Edits to a nanobody against a DUF1922 domain-containing protein

The target is a DUF1922 domain-containing protein from Methanomicrobiaceae.

Target sequence: MYRVIRCPGCQTFTYVDPYQHWKLCHICGEVIDASRAPVYLEVLNHRDADDLICRLESFLNDVGREDLDEDEKSKLRSEYTRWVRSRMT

Starting nanobody: QVQLVESGGGLVQAGGSLRLSCAASGYTDSIVIMGWFRQAPGKEREGVAAMAIGTDKTLYADSVKGRFTISRDKGKNTVYLQMDSLKPEDTATYYCAANTLIERNLQETHWGQGTQVTVSS

All structures and effects on binding described here are computed predictions, not measurements.

1. With A50Q, in the binder's CDR2, the modelled interface deteriorates. Alanine rests against target W22. Glutamine keeps that contact and reaches target V31, but binder L59 loses its own contact with V31. The longer, polar side chain may be displacing a better hydrophobic partner. The starting design remains the running best.

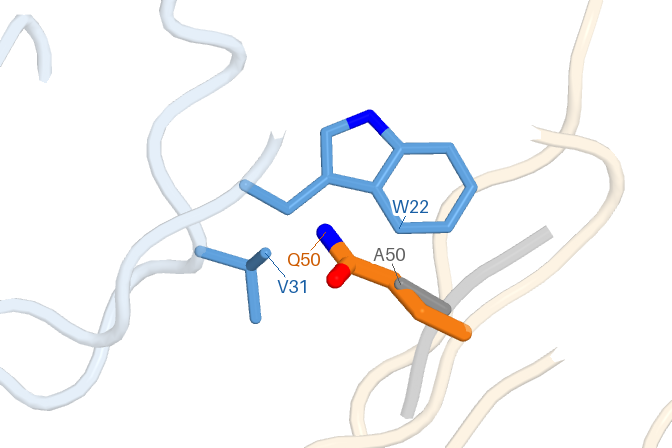
A50Q beside target W22 and V31, with the old side chain in gray, the new one in orange and target residues in blue. Only one of the repeated predictions is pictured each time, with dashes for its possible hydrogen bonds; the description keeps to bonds found in a majority of the models.

2. L59R, also in CDR2, leaves predicted binding about the same. Like leucine, arginine lies against target V31 and D33, and it adds a salt bridge to target E30. Binder K57 already pairs with E30, which may leave little for a second positive charge to gain. The edit is not kept.

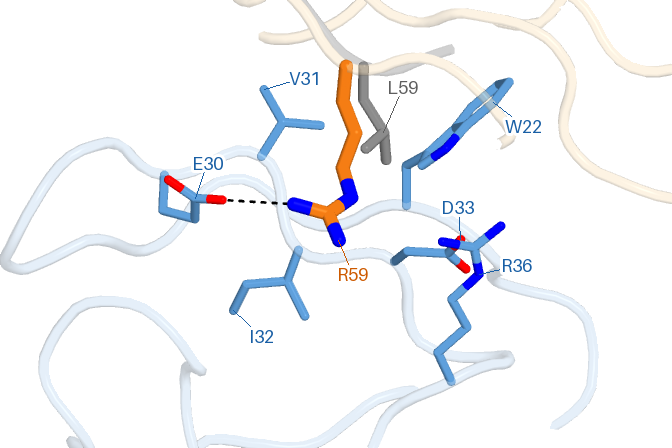
L59R with target W22, E30, V31, I32, D33 and R36.

3. The CDR3 edit N99P is expected neither to help nor to hurt, and is dropped. Proline trades asparagine's hydrogen bond to the backbone of target W22 for packing against that residue. Binder I33 gains contact with target V31, while binder R104 and Q107 stop packing against target H26 and L24, respectively. These gains and losses plausibly cancel.

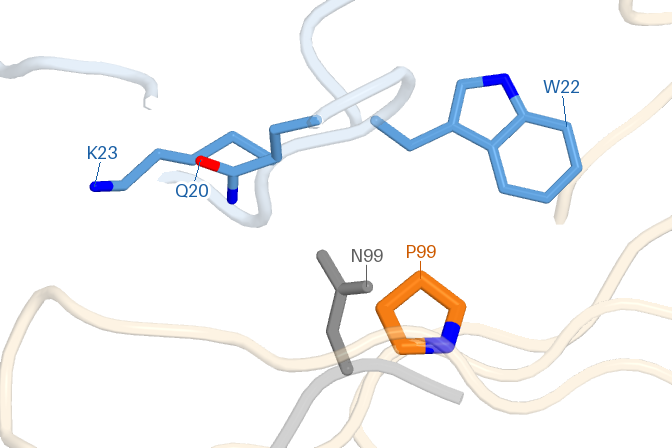
N99P with target Q20, W22 and K23.

4. The CDR3 mutant N105D is expected to be a stronger binder and becomes the running best. Aspartate preserves asparagine's hydrogen bonds to target T14 and H26, its backbone bond to target K23 and its packing against target Y15. It adds a salt bridge to K23 and packing against H26. Elsewhere, binder R104 leaves H26, and binder E103 no longer sits near the like-charged target D50. The benefit probably comes from adding a complementary charge with almost no change in shape.

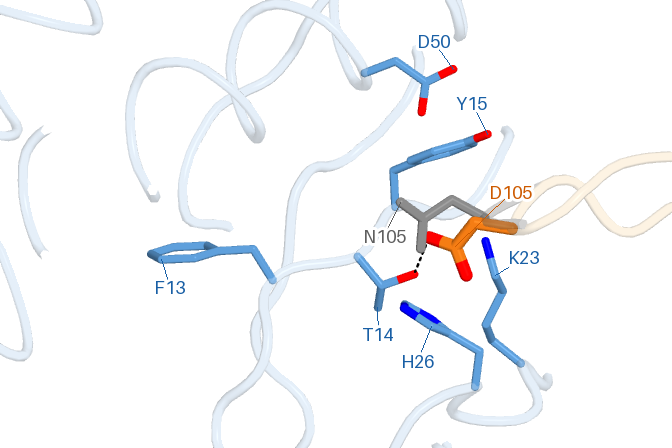
N105D with target F13, T14, Y15, K23, H26 and D50.

5. Together, the CDR2 edits A52S/L59F are expected to hurt, and neither is kept. Serine, like alanine, only grazes target L24, G29 and V31, and phenylalanine meets target V31 and D33 as leucine does. The contacts do not explain the loss or show which edit causes it.

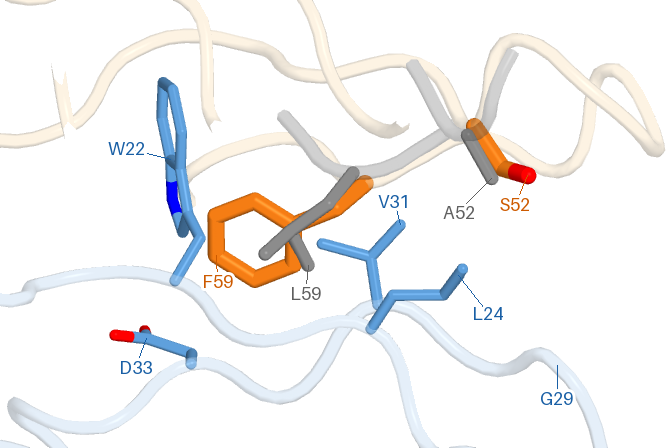
A52S/L59F with target W22, L24, G29, V31 and D33.

6. G54V, in CDR2, makes no appreciable difference to predicted binding. Neither residue holds a steady contact with the target, which fits the outcome, although binder L106 gains a backbone hydrogen bond to target Y15. Glycine stays.

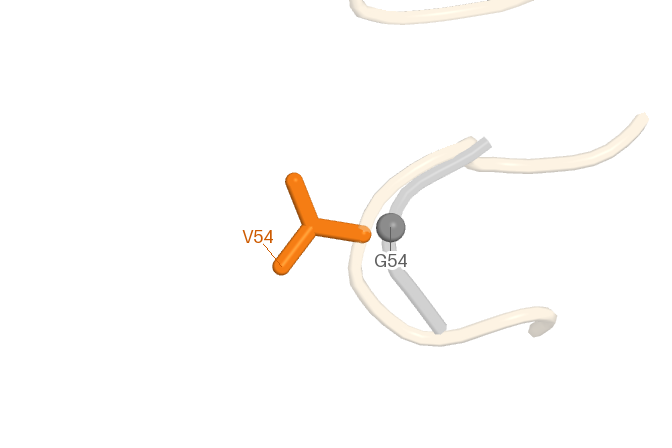
G54V, with no target residue close enough to be drawn.

7. With G35R, in CDR1, the modelled interface deteriorates sharply, and the edit is discarded. Glycine only brushes target W22, and with arginine the binder cannot be placed on the target with confidence. A long, positively charged side chain may not be accommodated here, but there are no reliable contacts to confirm this.

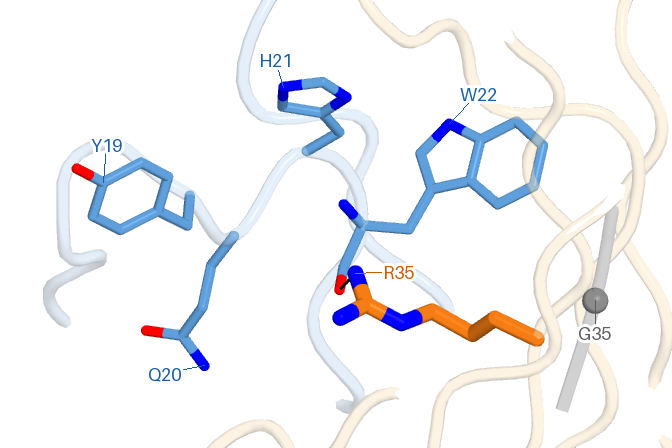
G35R with target Y19, Q20, H21 and W22.

8. L59P/A97Q, spanning CDR2 and CDR3, is expected to give a weaker binder and is set aside. Proline keeps target V31 but exchanges target D33 for W22. Where alanine has no stable contact, glutamine packs against W22 and hydrogen-bonds to the backbones of target H21 and W22. Binder W111 also reaches target Y19. However, binder F37 loses W22, binder K57 loses its bond to target C28 and its packing against target E30, and binder D105 nears the like-charged target D50. The new contacts seem to come at the expense of established ones.

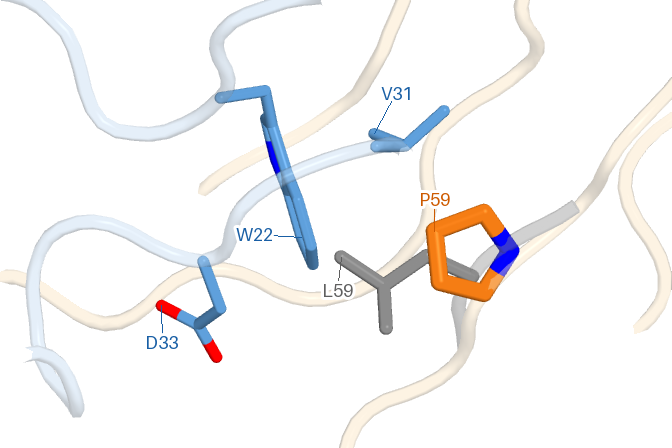
L59P with target W22, V31 and D33.

9. Predicted binding holds level with R104G, in CDR3. Arginine has no lasting target contact in the running best, nor does glycine, so this side chain appears dispensable. Binder L106 gains a backbone hydrogen bond to target Y15, but the edit is not carried forward.

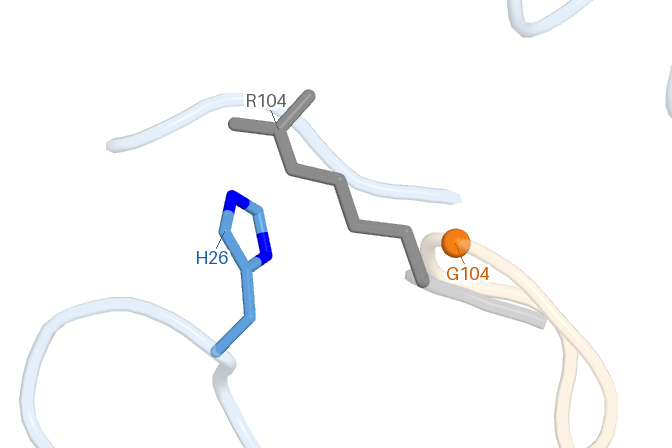
R104G with target H26.

10. The mutant A52Q/D105I, in CDR2 and CDR3, is expected to be a much weaker binder and is rejected. No dependable bound arrangement emerges. Isoleucine cannot make aspartate's side-chain hydrogen bonds to target T14 and H26 or its salt bridge to target K23, which is a likely cost. Glutamine could also crowd target L24, G29 and V31, which alanine only skims, so neither edit can be blamed alone.

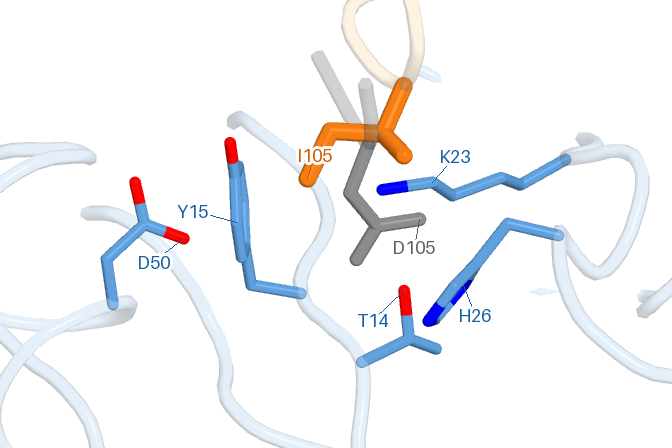
D105I with target T14, Y15, K23, H26 and D50.

11. L59V/A97W, in CDR2 and CDR3, is predicted to be roughly neutral and is not kept. Valine touches target W22 and V31 instead of V31 and D33, and tryptophan reaches W22, which alanine does not. Meanwhile, binder I33 loses target W22 and K23, and binder K57 loses its bond to target C28. Packing around W22 appears to be redistributed with no net gain.

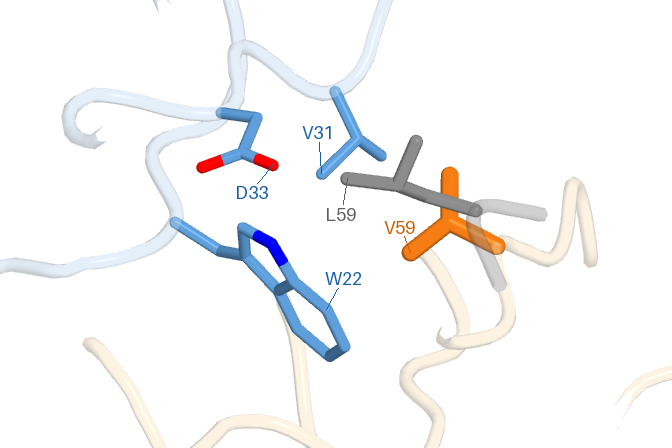
L59V with target W22, V31 and D33.

12. The CDR2 pair K57Y/L59F is expected to hurt greatly, so the running best stands. Tyrosine lies against target E30 and V31, but lacks lysine's salt bridge to E30 and hydrogen bond to the backbone of target C28. Phenylalanine retains target D33 and loses V31. The salt bridge from binder framework residue D62 to target R36 also disappears. Losing these charge pairs is a plausible cause, though K57Y is not tested alone.

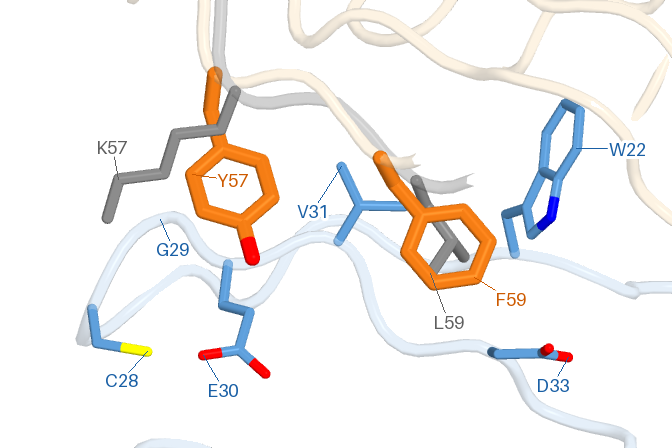
K57Y/L59F with target W22, C28, G29, E30, V31 and D33.

13. The modelled interface deteriorates severely with N99H/E103M, both in CDR3, and the pair is dropped. Histidine keeps asparagine's bond to the backbone of target W22 and adds packing there. Methionine gives up glutamate's marginal contact with target H46, and binder Q107 gains a hydrogen bond to target Q20. These modest changes do not account for so large a loss.

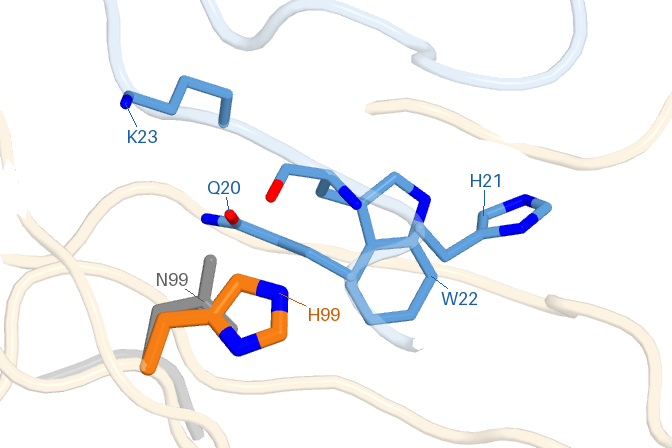
N99H with target Q20, H21, W22 and K23.

14. E103D, in CDR3, leaves expected binding essentially unchanged. The shorter aspartate keeps the charge but loses the faint contact with target H46, suggesting that this contact matters little. Glutamate is retained.

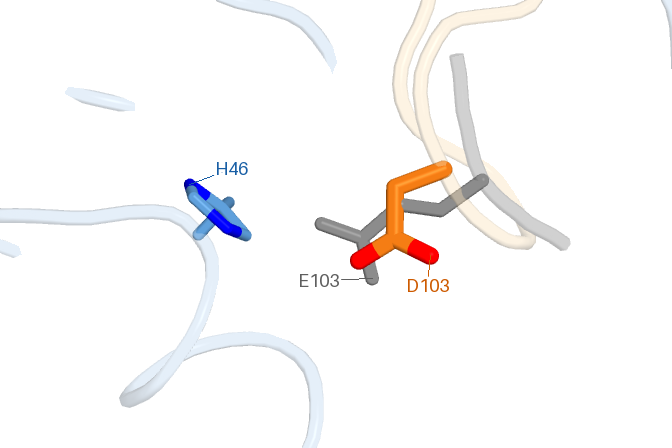
E103D with target H46.

15. The CDR1 mutant G35E is expected to bind about as well as the running best and is not adopted. Glutamate packs against target W22, which glycine hardly reaches. In exchange, binder K57 loses its bond to target C28 and its packing against target E30, and binder D105 approaches the like-charged target D50. The position evidently admits a side chain, so arginine's effect may reflect its greater length or opposite charge.

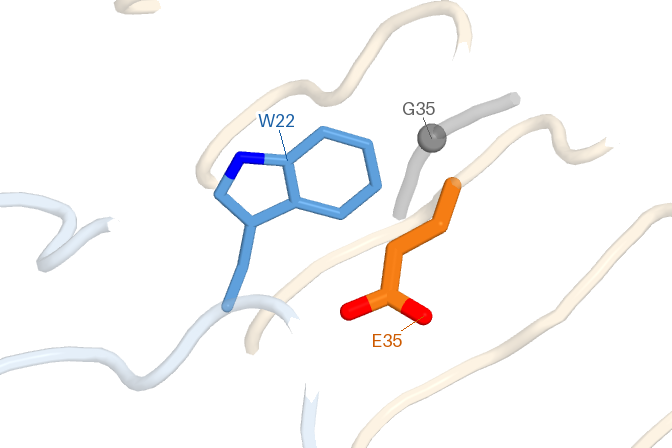
G35E with target W22.

16. With L101E/Q107E, both in CDR3, the modelled interface improves, and this mutant becomes the running best. Position 101 has no steady target contact before or after. E107 keeps glutamine's packing against target K23 and hydrogen bond to the backbone of target L24, but no longer packs against L24, and it bonds to target Q20 through its side chain instead of its backbone. Binder T55 gains a hydrogen bond to the backbone of target G29, binder A97 meets target W22, and binder D105 adds a backbone bond to target Y15. An acidic group may suit the surroundings of K23, but the two edits are not separated.

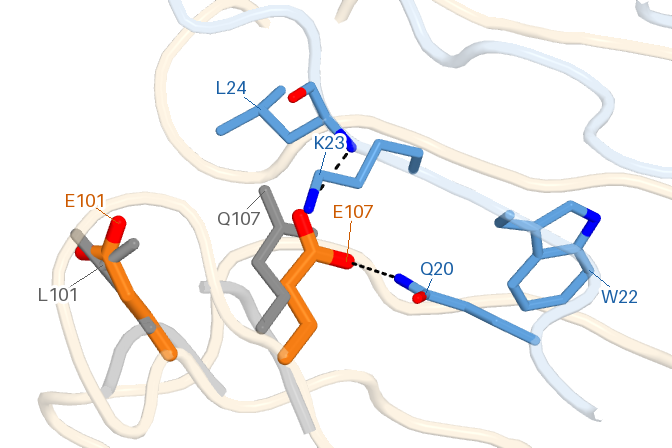
L101E/Q107E with target Q20, W22, K23 and L24.

The best design overall is L101E/N105D/E107, combining N105D with L101E/Q107E. It is expected to be a much stronger binder than the starting nanobody, and its interface is predicted with moderate confidence.

Final sequence: QVQLVESGGGLVQAGGSLRLSCAASGYTDSIVIMGWFRQAPGKEREGVAAMAIGTDKTLYADSVKGRFTISRDKGKNTVYLQMDSLKPEDTATYYCAANTEIERDLEETHWGQGTQVTVSS

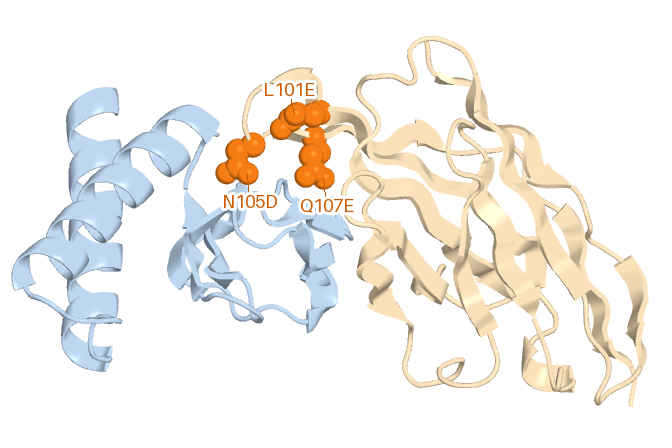
The final complex, with the target in pale blue, the binder in pale orange and the side chains of L101E/N105D/Q107E as orange spheres.

For this target, the predictions favor a hydrophobic center bordered by polar and charged contacts. Binder V32, I33, F37, A50, L59 and A97 together cover target W22, L24 and V31, while binder L106 rests against target H46. Lysine at binder position 57 and aspartate at 62 complement target E30 and R36, and binder T55, K57 and N99 hydrogen-bond to the target's backbone.

In CDR3, the predictions favor acidic side chains: aspartate at 105, beside target T14, Y15 and K23, and glutamates at 101 and 107, which are supported only as a pair. In the final model, binder D105 lacks its earlier salt bridge and lies near target D50, so its hydrogen bonding may matter alongside its charge.

The predictions disfavor arginine at binder position 35, glutamine at 50, and the combinations A52S/L59F, L59P/A97Q, A52Q/D105I, K57Y/L59F and N99H/E103M. Single edits at positions 54, 103 and 104, which have little target contact, bring no predicted gain. Neither does extra bulk against target W22, which often displaces contacts the binder already makes.